# Reshaping a minibinder against ribonuclease VapC

The starting design is a helical minibinder of 94 residues that rests mainly through its first two helices on the bacterial ribonuclease VapC.

Target sequence: MSYLIDTDIIIYSIKGNSTVHDNFSRNEKIPKSISVITYGELLSGAKKSQNPARNLAVVYRIRELFPVIDVDRAVIETFSDLKARGQRTGSVVDDMDLLIAATALTYNLTLVTNNIKHFQKIEGLKIENWSKP

Starting binder: DKAKIRLFRNMLTHLKLQAHAVQAQAKRIARKAKSEEEGEEEHVTEDDIEILEEKKQEYADAKKKILDAVKALAELRGNPEFRELLQMLRDHLN

Co-folded model of the target and the binder:
């Protein structure tokens, strides 16, 4: 079992959310990674913040704590399957969320996110919400 | 020493991720091959095989790097956290 940590959970952790911290402690020994998409969102948020230098330092520390998983051809193949299926069923999931889901599926990871509604439509995706007990 | 142990932990995580990627791609190929056998349109492509070989090579590279790291970090074998990571690596390789 391994986790892919979504952007919102990382932000909750930075802000000192006790429930998220408890879940990180409870799962201390289980491998955790972030998608390159999540890394890009964290970088973008830091660069447009009121204190970019400080917030970039936090993002770079997160990069050191968690392996960053790139979008490669294997992930793109999974993404294309999900996107084609969604277009056939009329499901509307943002491409960036689909890339995160495709990363989790490609690497057999459980996605950790507070955005359950967005991701629950994706067949085969294992999801946990660490903002809840 | 904390930095070296953290780097080693990330290498072990990366190795395990590459193992899952090989397994997932092999499973995708097996599913496509079965669909071909049953007369469906989906079939194994040249890209499917290339991706599998690429993932196998990435795993082999990650394995070599972490085994080299074990040798380079021999002085840390007295550290309990490093010993735990070495056991996790042994468990993965068996």
């Amino acid at each position: 079992m391994s986790y892919l940590i979504d952007t919102d959970i990382i932000i909750y952790s930075i802000k000192g959310n006790s429930t998220v911290h408890d879940n990180f402690s409870r799962n201390e020994k289980i491998p955790k990674s972030i998608s390159v998409i999540t890394y890009g969102e964290l970088l973008s948020g830091a660069k447009k913040s009121q204190n970019p230098a400080r917030n970039l330092a936090v993002v770079y520390r997160i990069r050191e704590l968690f392996p960053v998983i790139d979008v490669d051809r294997a992930v793109i193949e999974t993404f294309s399957d999900l996107k084609a299926r969604g277009q056939r069923t009329g499901s509307v999931v943002d491409d960036m969320d689909l890339l995160i889901a495709a990363t989790a599926l490609t690497y057999n990871l459980t996605l950790v996110t507070n955005n359950i509604k967005h991701f629950q439509k994706i067949e085969g995706l294992k999801i946990e919400n660490w903002s809840k007990p | 020493d904390k930095a070296k142990i953290r780097l080693f932990r990330n290498m072990l995580t990366h190795l395990k991720l590459q193992a899952h990627a090989v397994q997932a791609q092999a499973k995708r190929i097996a599913r496509k091959a079965k669909s071909e056998e049953e007369g469906e349109e989906e079939h194994v492509t040249e890209d499917d095989i290339e991706i599998l070989e690429e993932k196998k090579q990435e795993y082999a590279d990650a394995k070599k790097k972490i085994l080299d790291a074990v040798k380079a970090l021999a002085e840390l074998r007295g550290n309990p956290e490093f010993r735990e990571l070495l056991q996790m690596l042994r468990d993965h390789l068996n």

Along helix 1, binder Thr13 lies on target Pro31 and Pro67, while binder Leu17 meets a hydrophobic patch formed by target Ile69, Tyr107 and Leu109. Helix 2 relies more on charge: its Asp47, Glu50 and Glu54 form salt bridges with target Arg73, and its Lys55 pairs with target Asp72. From helix 3, binder Glu84 reaches target Lys29.

All structures and binding outcomes here are computational estimates, not measurements. Each mutant is built on the best design so far, called the template, and compared with it.

## 1. Leu17→Ser and His20→Phe

The first mutant combines Leu17→Ser with His20→Phe and is predicted to bind worse than the starting design. Binder Leu17 originally covers the hydrophobic patch, whereas His20 only grazes target Thr106, Tyr107 and Asn108. The mutant cannot be placed reliably on the target. Small, polar serine is probably a poor substitute for leucine, although the effects of the two swaps cannot be separated. Neither is kept.

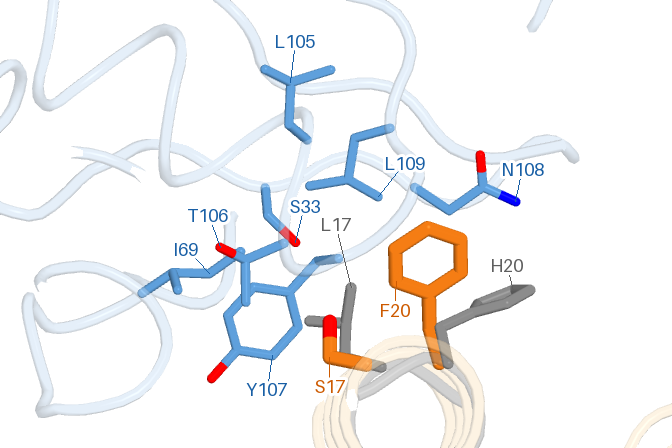
Leu17→Ser and His20→Phe laid onto the template's pose, with old side chains gray, new ones orange and target residues, including Ile69, Tyr107 and Leu109, blue. These views use one predicted model apiece and draw its polar contacts as dashes; the text counts only contacts that most of the models share.

## 2. Arg28→Trp

With Arg28→Trp, predicted binding is worse, so the starting design remains the template. Binder Arg28, on helix 1, forms a hydrogen bond with target Thr78. The mutant's pose is uncertain, but a rigid indole ring plausibly struggles to replace a long, flexible hydrogen-bond donor on this polar surface.

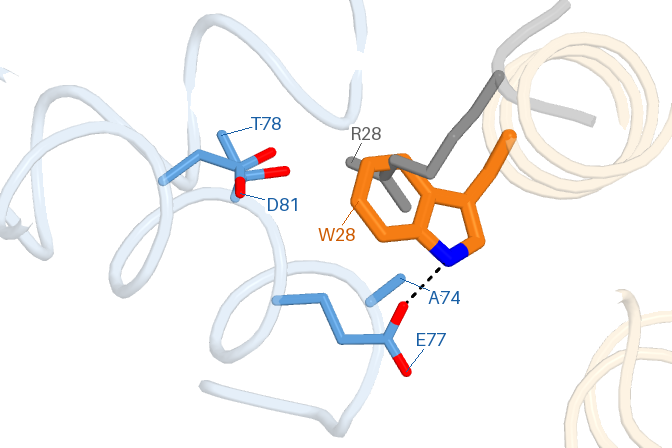
Arg28→Trp beside target Ala74, Glu77, Thr78 and Asp81.

## 3. Asn10→Tyr and Ala24→Met

Together, Asn10→Tyr and Ala24→Met give a mutant that is predicted to bind better. Binder Asn10 touches target Pro67 and hydrogen-bonds to the backbone of Glu64; tyrosine gives up that bond but lies against both Phe66 and Pro67. Farther along helix 1, Ala24 hardly reaches target Thr106, whereas methionine settles against Thr106 and Asn108. Broader packing at either site could explain the gain. Both swaps enter the template.

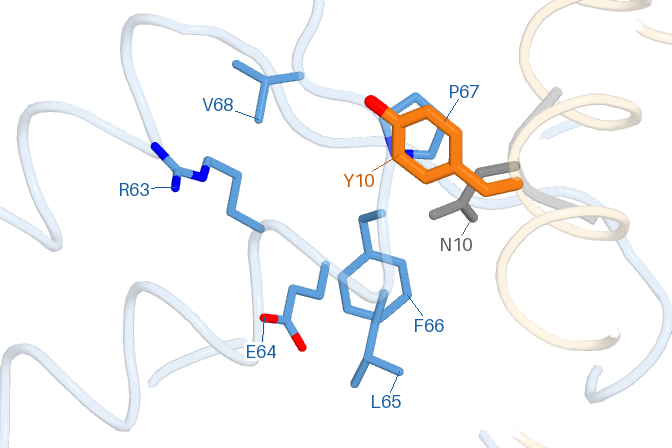
Asn10→Tyr beside target Glu64, Phe66 and Pro67.

## 4. His20→Asn

The His20→Asn mutant is predicted to bind far better and becomes the template. Before the swap, binder His20 leans on target Tyr107. Asparagine preserves that contact and adds a hydrogen bond to the Tyr107 backbone, while binder Leu17 gains a contact with target Ser33. The compact amide appears to suit this backbone better than an imidazole ring does, perhaps letting helix 1 sit more snugly.

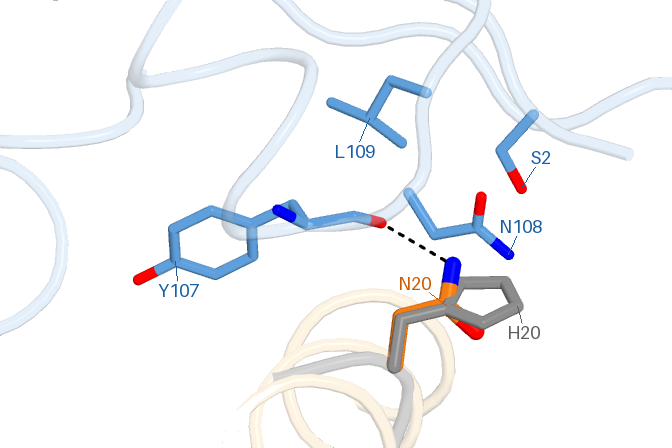
His20→Asn with target Ser2, Tyr107, Asn108 and Leu109.

## 5. Ala21→Leu

Ala21→Leu makes predicted binding far worse, and alanine stays. Both side chains touch target Tyr107, but their surroundings change. Binder Arg6, Leu17 and Asn20 lose their packing against target Leu65, Leu109 and Tyr107, respectively. New contacts, including a salt bridge from binder Lys32 to target Glu77, do not compensate. A likely reading is that leucine needs more room than the site offers and shifts helix 1.

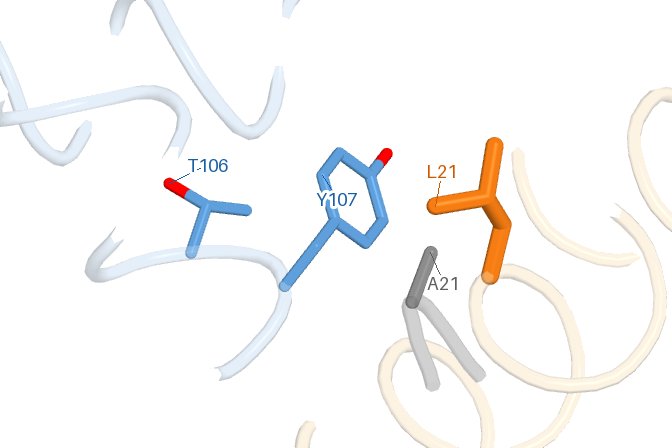
Ala21→Leu next to target Thr106 and Tyr107.

## 6. Arg6→Pro

A binder carrying Arg6→Pro is predicted to bind about as well as the template, which is retained. Binder Arg6 rests on target Leu65, while proline finds no lasting partner, so that contact seems to matter little. Proline usually disrupts helices, but it may be tolerated this near the start of helix 1.

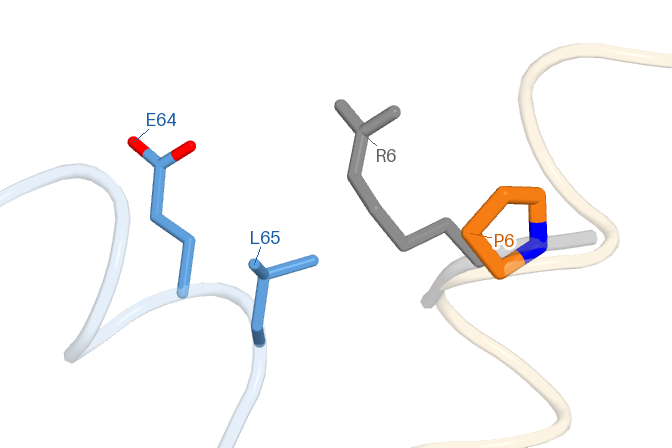
Arg6→Pro near target Glu64 and Leu65.

## 7. Asp47→Ala

Asp47→Ala leaves predicted binding essentially unchanged and is not carried forward. On helix 2, Asp47 forms a salt bridge with target Arg73 but also sits near the negative charge of target Glu77. Alanine engages neither. Losing an attraction and a repulsion together may roughly cancel, especially with other binder carboxylates still serving Arg73.

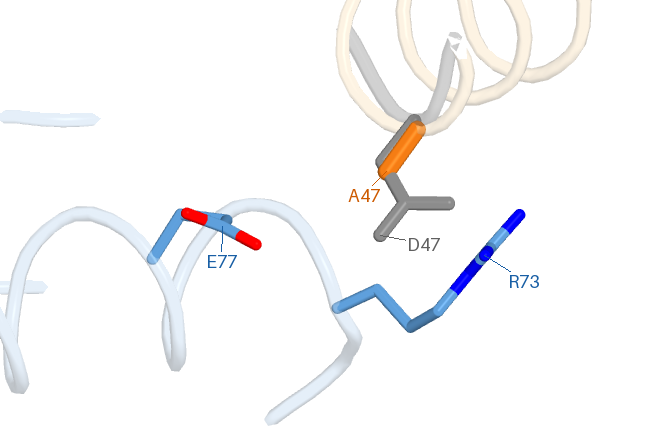
Asp47→Ala with target Arg73 and Glu77.

## 8. Asn20→Asp

After Asn20→Asp, the design is predicted to bind far worse. Binder Asn20 both packs against target Tyr107 and bonds to its backbone. Aspartate does neither, touching target Asn108 instead, and binder Leu17 loses target Ser33. The two side chains are nearly the same size, but the carboxylate is charged and cannot donate a hydrogen bond. This suggests that the site favors a neutral donor, and the template keeps asparagine.

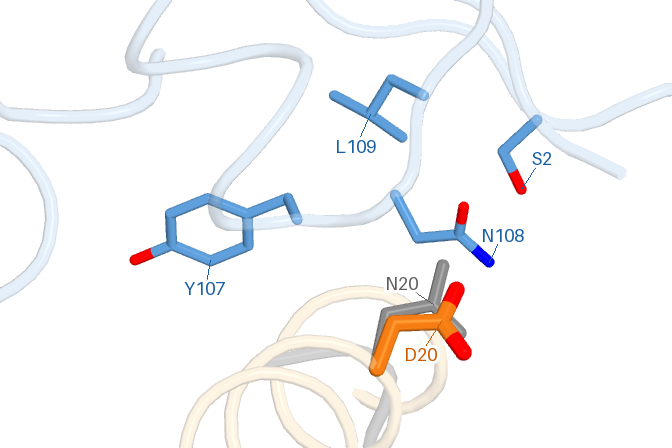
Asn20→Asp beside target Tyr107, Asn108 and Leu109.

## 9. Ile51→Glu

For Ile51→Glu, predicted binding is about the same, so isoleucine remains. Binder Ile51 lies against target Arg73 and Ala74. Glutamate hydrogen-bonds to the backbone of both, but brings its charge close to target Asp72. Elsewhere, binder Arg9 gains a salt bridge with target Glu28, while binder Tyr10 and Leu17 lose some hydrophobic packing. The gains and losses seem to balance.

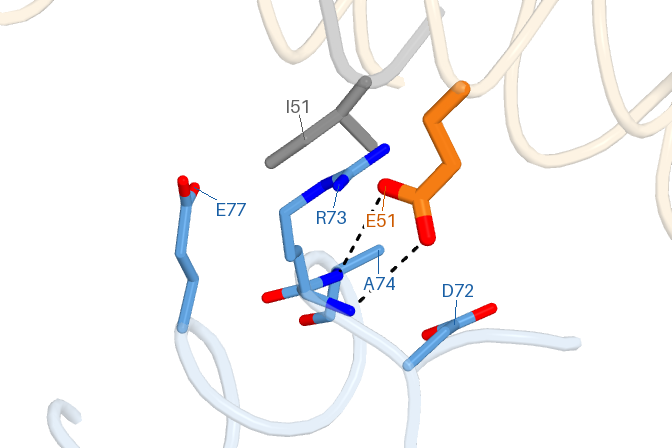
Ile51→Glu among target Asp72, Arg73, Ala74 and Glu77.

## 10. Arg28→Trp and Lys55→Ile

Pairing Arg28→Trp with Lys55→Ile yields a mutant predicted to bind far worse, and both swaps are dropped. In the template, Arg28 bonds to target Thr78, and Lys55 links target Asp72 and Tyr107 through a salt bridge and a hydrogen bond. No dependable pose emerges, but an isoleucine side chain can make neither link. Its share of the loss is uncertain, since Arg28→Trp alone is already unfavorable in the starting design.

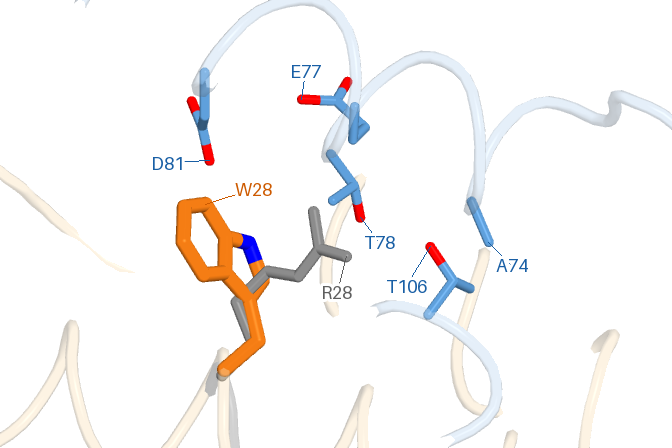
Arg28→Trp laid onto the template's pose, near target Glu77, Thr78 and Asp81.

## 11. Ala21→Arg and Met24→Arg

The mutant with Ala21→Arg and Met24→Arg is predicted to bind far worse and is set aside. Binder Ala21 normally fits against target Tyr107, and binder Met24 against target Thr106 and Asn108. The new contacts cannot be modelled with confidence. Two long, charged side chains probably crowd this closely packed stretch, though either could be responsible.

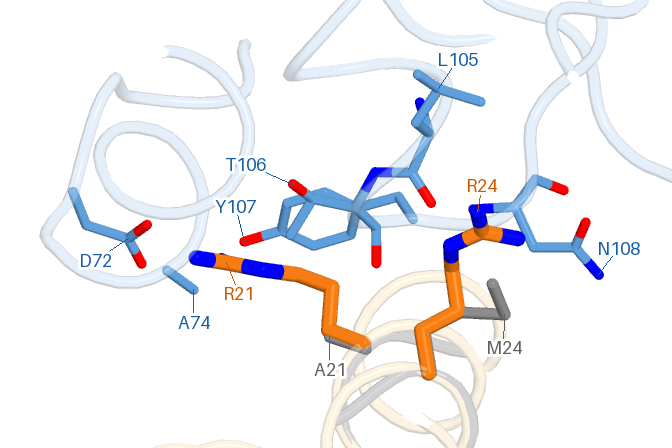
Ala21→Arg and Met24→Arg laid onto the template's pose, near target Thr106, Tyr107 and Asn108.

## 12. Ala21→Ile and Glu54→Asp

When Ala21→Ile accompanies Glu54→Asp, predicted binding is far worse, and the template stands. The first swap puts a branched side chain where alanine meets target Tyr107; the second shortens a salt-bridge partner of target Arg73. With two swaps and no trustworthy pose, the cause stays open, but crowding at binder position 21 would agree with the leucine and arginine mutants.

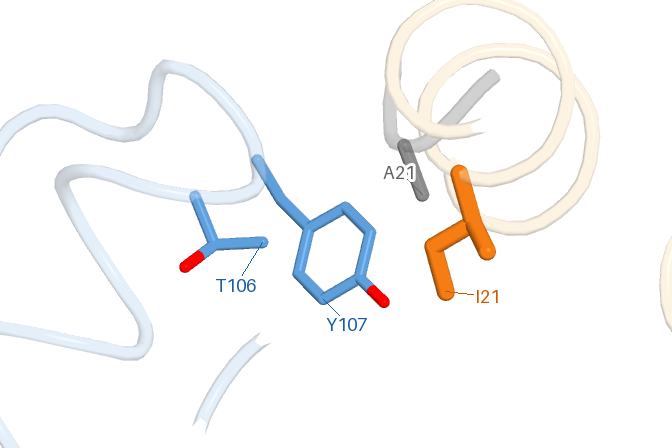
Ala21→Ile next to target Thr106 and Tyr107.

## 13. Tyr10→Ile and His14→Val

Tyr10→Ile and His14→Val produce a design predicted to bind worse, so neither is adopted. In the current template, Tyr10 spreads across target Glu64, Phe66 and Pro67, a surface that isoleucine only skims. Binder Val14 meets target Pro67 more fully than histidine does, but binder Leu17 loses target Ser33 and Pro67. The missing aromatic ring may outweigh whatever valine adds, although this pair cannot establish that.

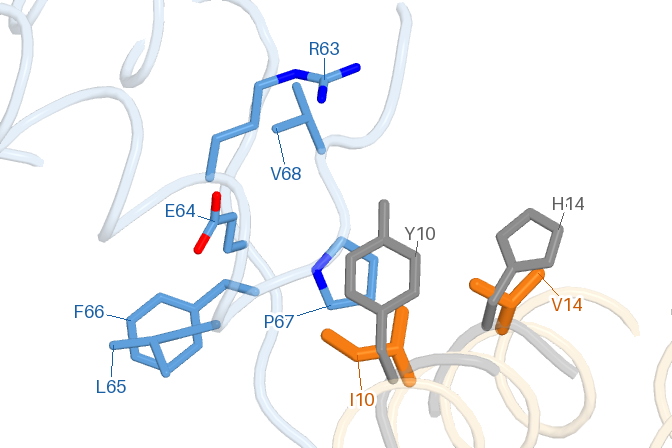
Tyr10→Ile and His14→Val along target Arg63 to Val68.

## 14. Tyr10→Leu

With Tyr10→Leu alone, the mutant is predicted to bind worse, and tyrosine is kept. Leucine still touches target Phe66 and Pro67 but no longer covers Glu64. Binder Arg6 and Leu17 also lose target Leu65 and Ser33, respectively. This single swap isolates binder position 10 and suggests that hydrophobicity is not enough: the reach and flat face of tyrosine probably matter too.

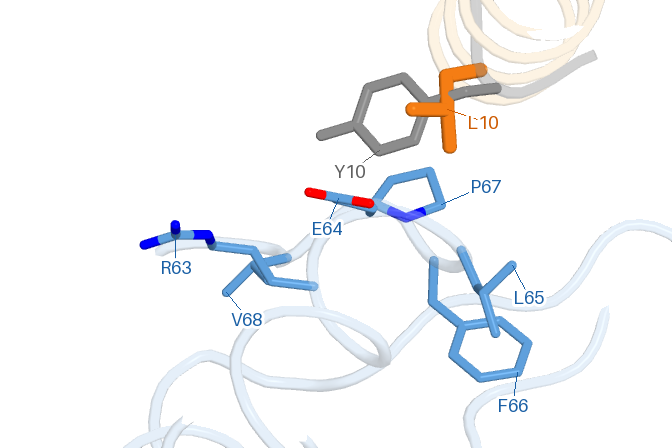
Tyr10→Leu beside target Glu64, Phe66 and Pro67.

## 15. Lys16→Ile

Lys16→Ile improves predicted binding and joins the template. Binder Lys16 only brushes target Pro31; isoleucine makes similarly faint contact with Pro31 and Ser2, and binder Arg6 loses target Leu65. These contacts do not explain the gain. Removing a charge from the edge of the interface may help, but that is conjecture.

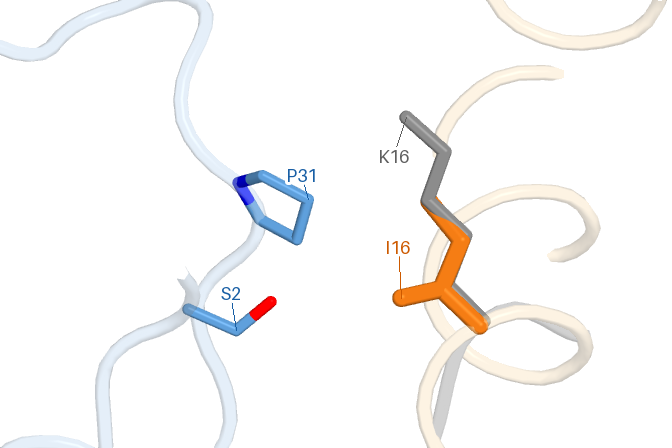
Lys16→Ile near target Ser2 and Pro31.

## 16. Glu50→Leu

The Glu50→Leu mutant is predicted to bind much like the template and is not taken further. Binder Glu50 forms a salt bridge with target Arg73, which leucine scarcely reaches. As at binder position 47, one bridge seems dispensable, perhaps because the neighboring acids on helix 2 remain.

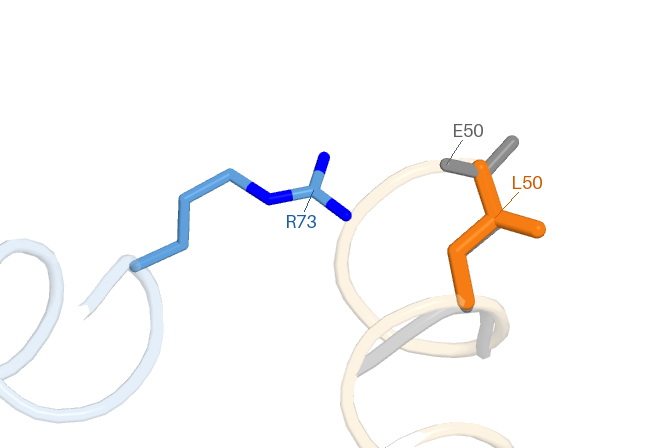
Glu50→Leu opposite target Arg73.

## 17. Tyr10→Gln and Val22→Leu

Combining Tyr10→Gln with Val22→Leu worsens predicted binding, leaving the template unchanged. Binder Tyr10 now covers target Glu64, Leu65, Phe66 and Pro67, whereas glutamine offers only a hydrogen bond to the Glu64 backbone. Binder Leu17 also loses target Ser33 and Pro67. Neither side chain at binder position 22 holds a contact with the target, so loss of the ring is the likelier cause, though an indirect effect of Leu22 is possible.

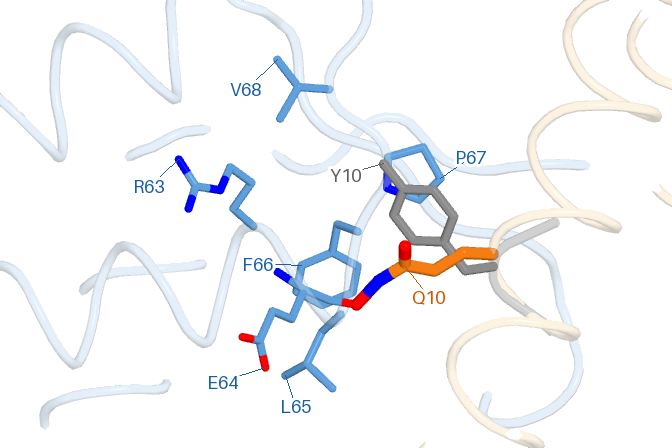
Tyr10→Gln beside target Glu64, Leu65, Phe66 and Pro67.

## What VapC wants from a binder

The best design of the series is mutant 15, which carries Asn10→Tyr, Lys16→Ile, His20→Asn and Ala24→Met. Its interface is modelled with confidence, and it is predicted to bind far better than the starting design.

Final binder: DKAKIRLFRYMLTHLILQANAVQMQAKRIARKAKSEEEGEEEHVTEDDIEILEEKKQEYADAKKKILDAVKALAELRGNPEFRELLQMLRDHLN

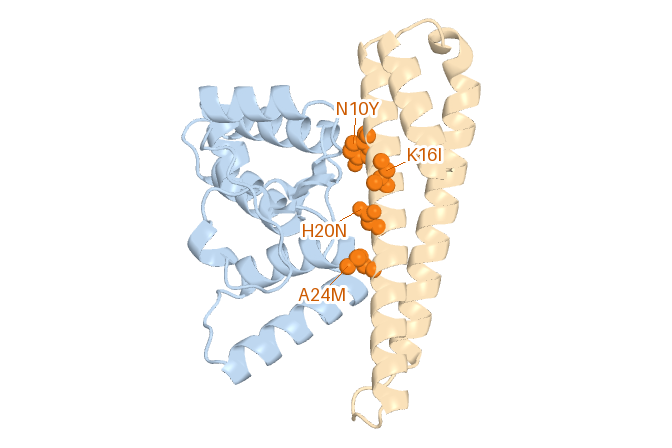
The final complex, with the target pale blue, the binder pale orange and side chains that differ from the start shown as orange spheres.

The predictions favor a closely fitted helix 1. On the binder, this means a broad aromatic Tyr10 over target Glu64 to Pro67, a hydrophobic Leu17 against target Ile69, Tyr107 and Leu109, a neutral Asn20 bonded to the backbone of target Tyr107, and a small Ala21 beside that same residue. Binder Ile16 is also favored, for unclear reasons, while Met24 adds packing but is never tested alone.

Around this core, the predictions support keeping binder Arg28 for target Thr78 and, less certainly, binder Lys55 for target Asp72 and Tyr107. Binder positions 6, 47, 50 and 51 each tolerate the swap tried. The changes to avoid, as predicted here, are bulk at position 21, a negative charge at 20, a smaller nonaromatic side chain at 10, tryptophan at 28 and probably a small polar residue at 17.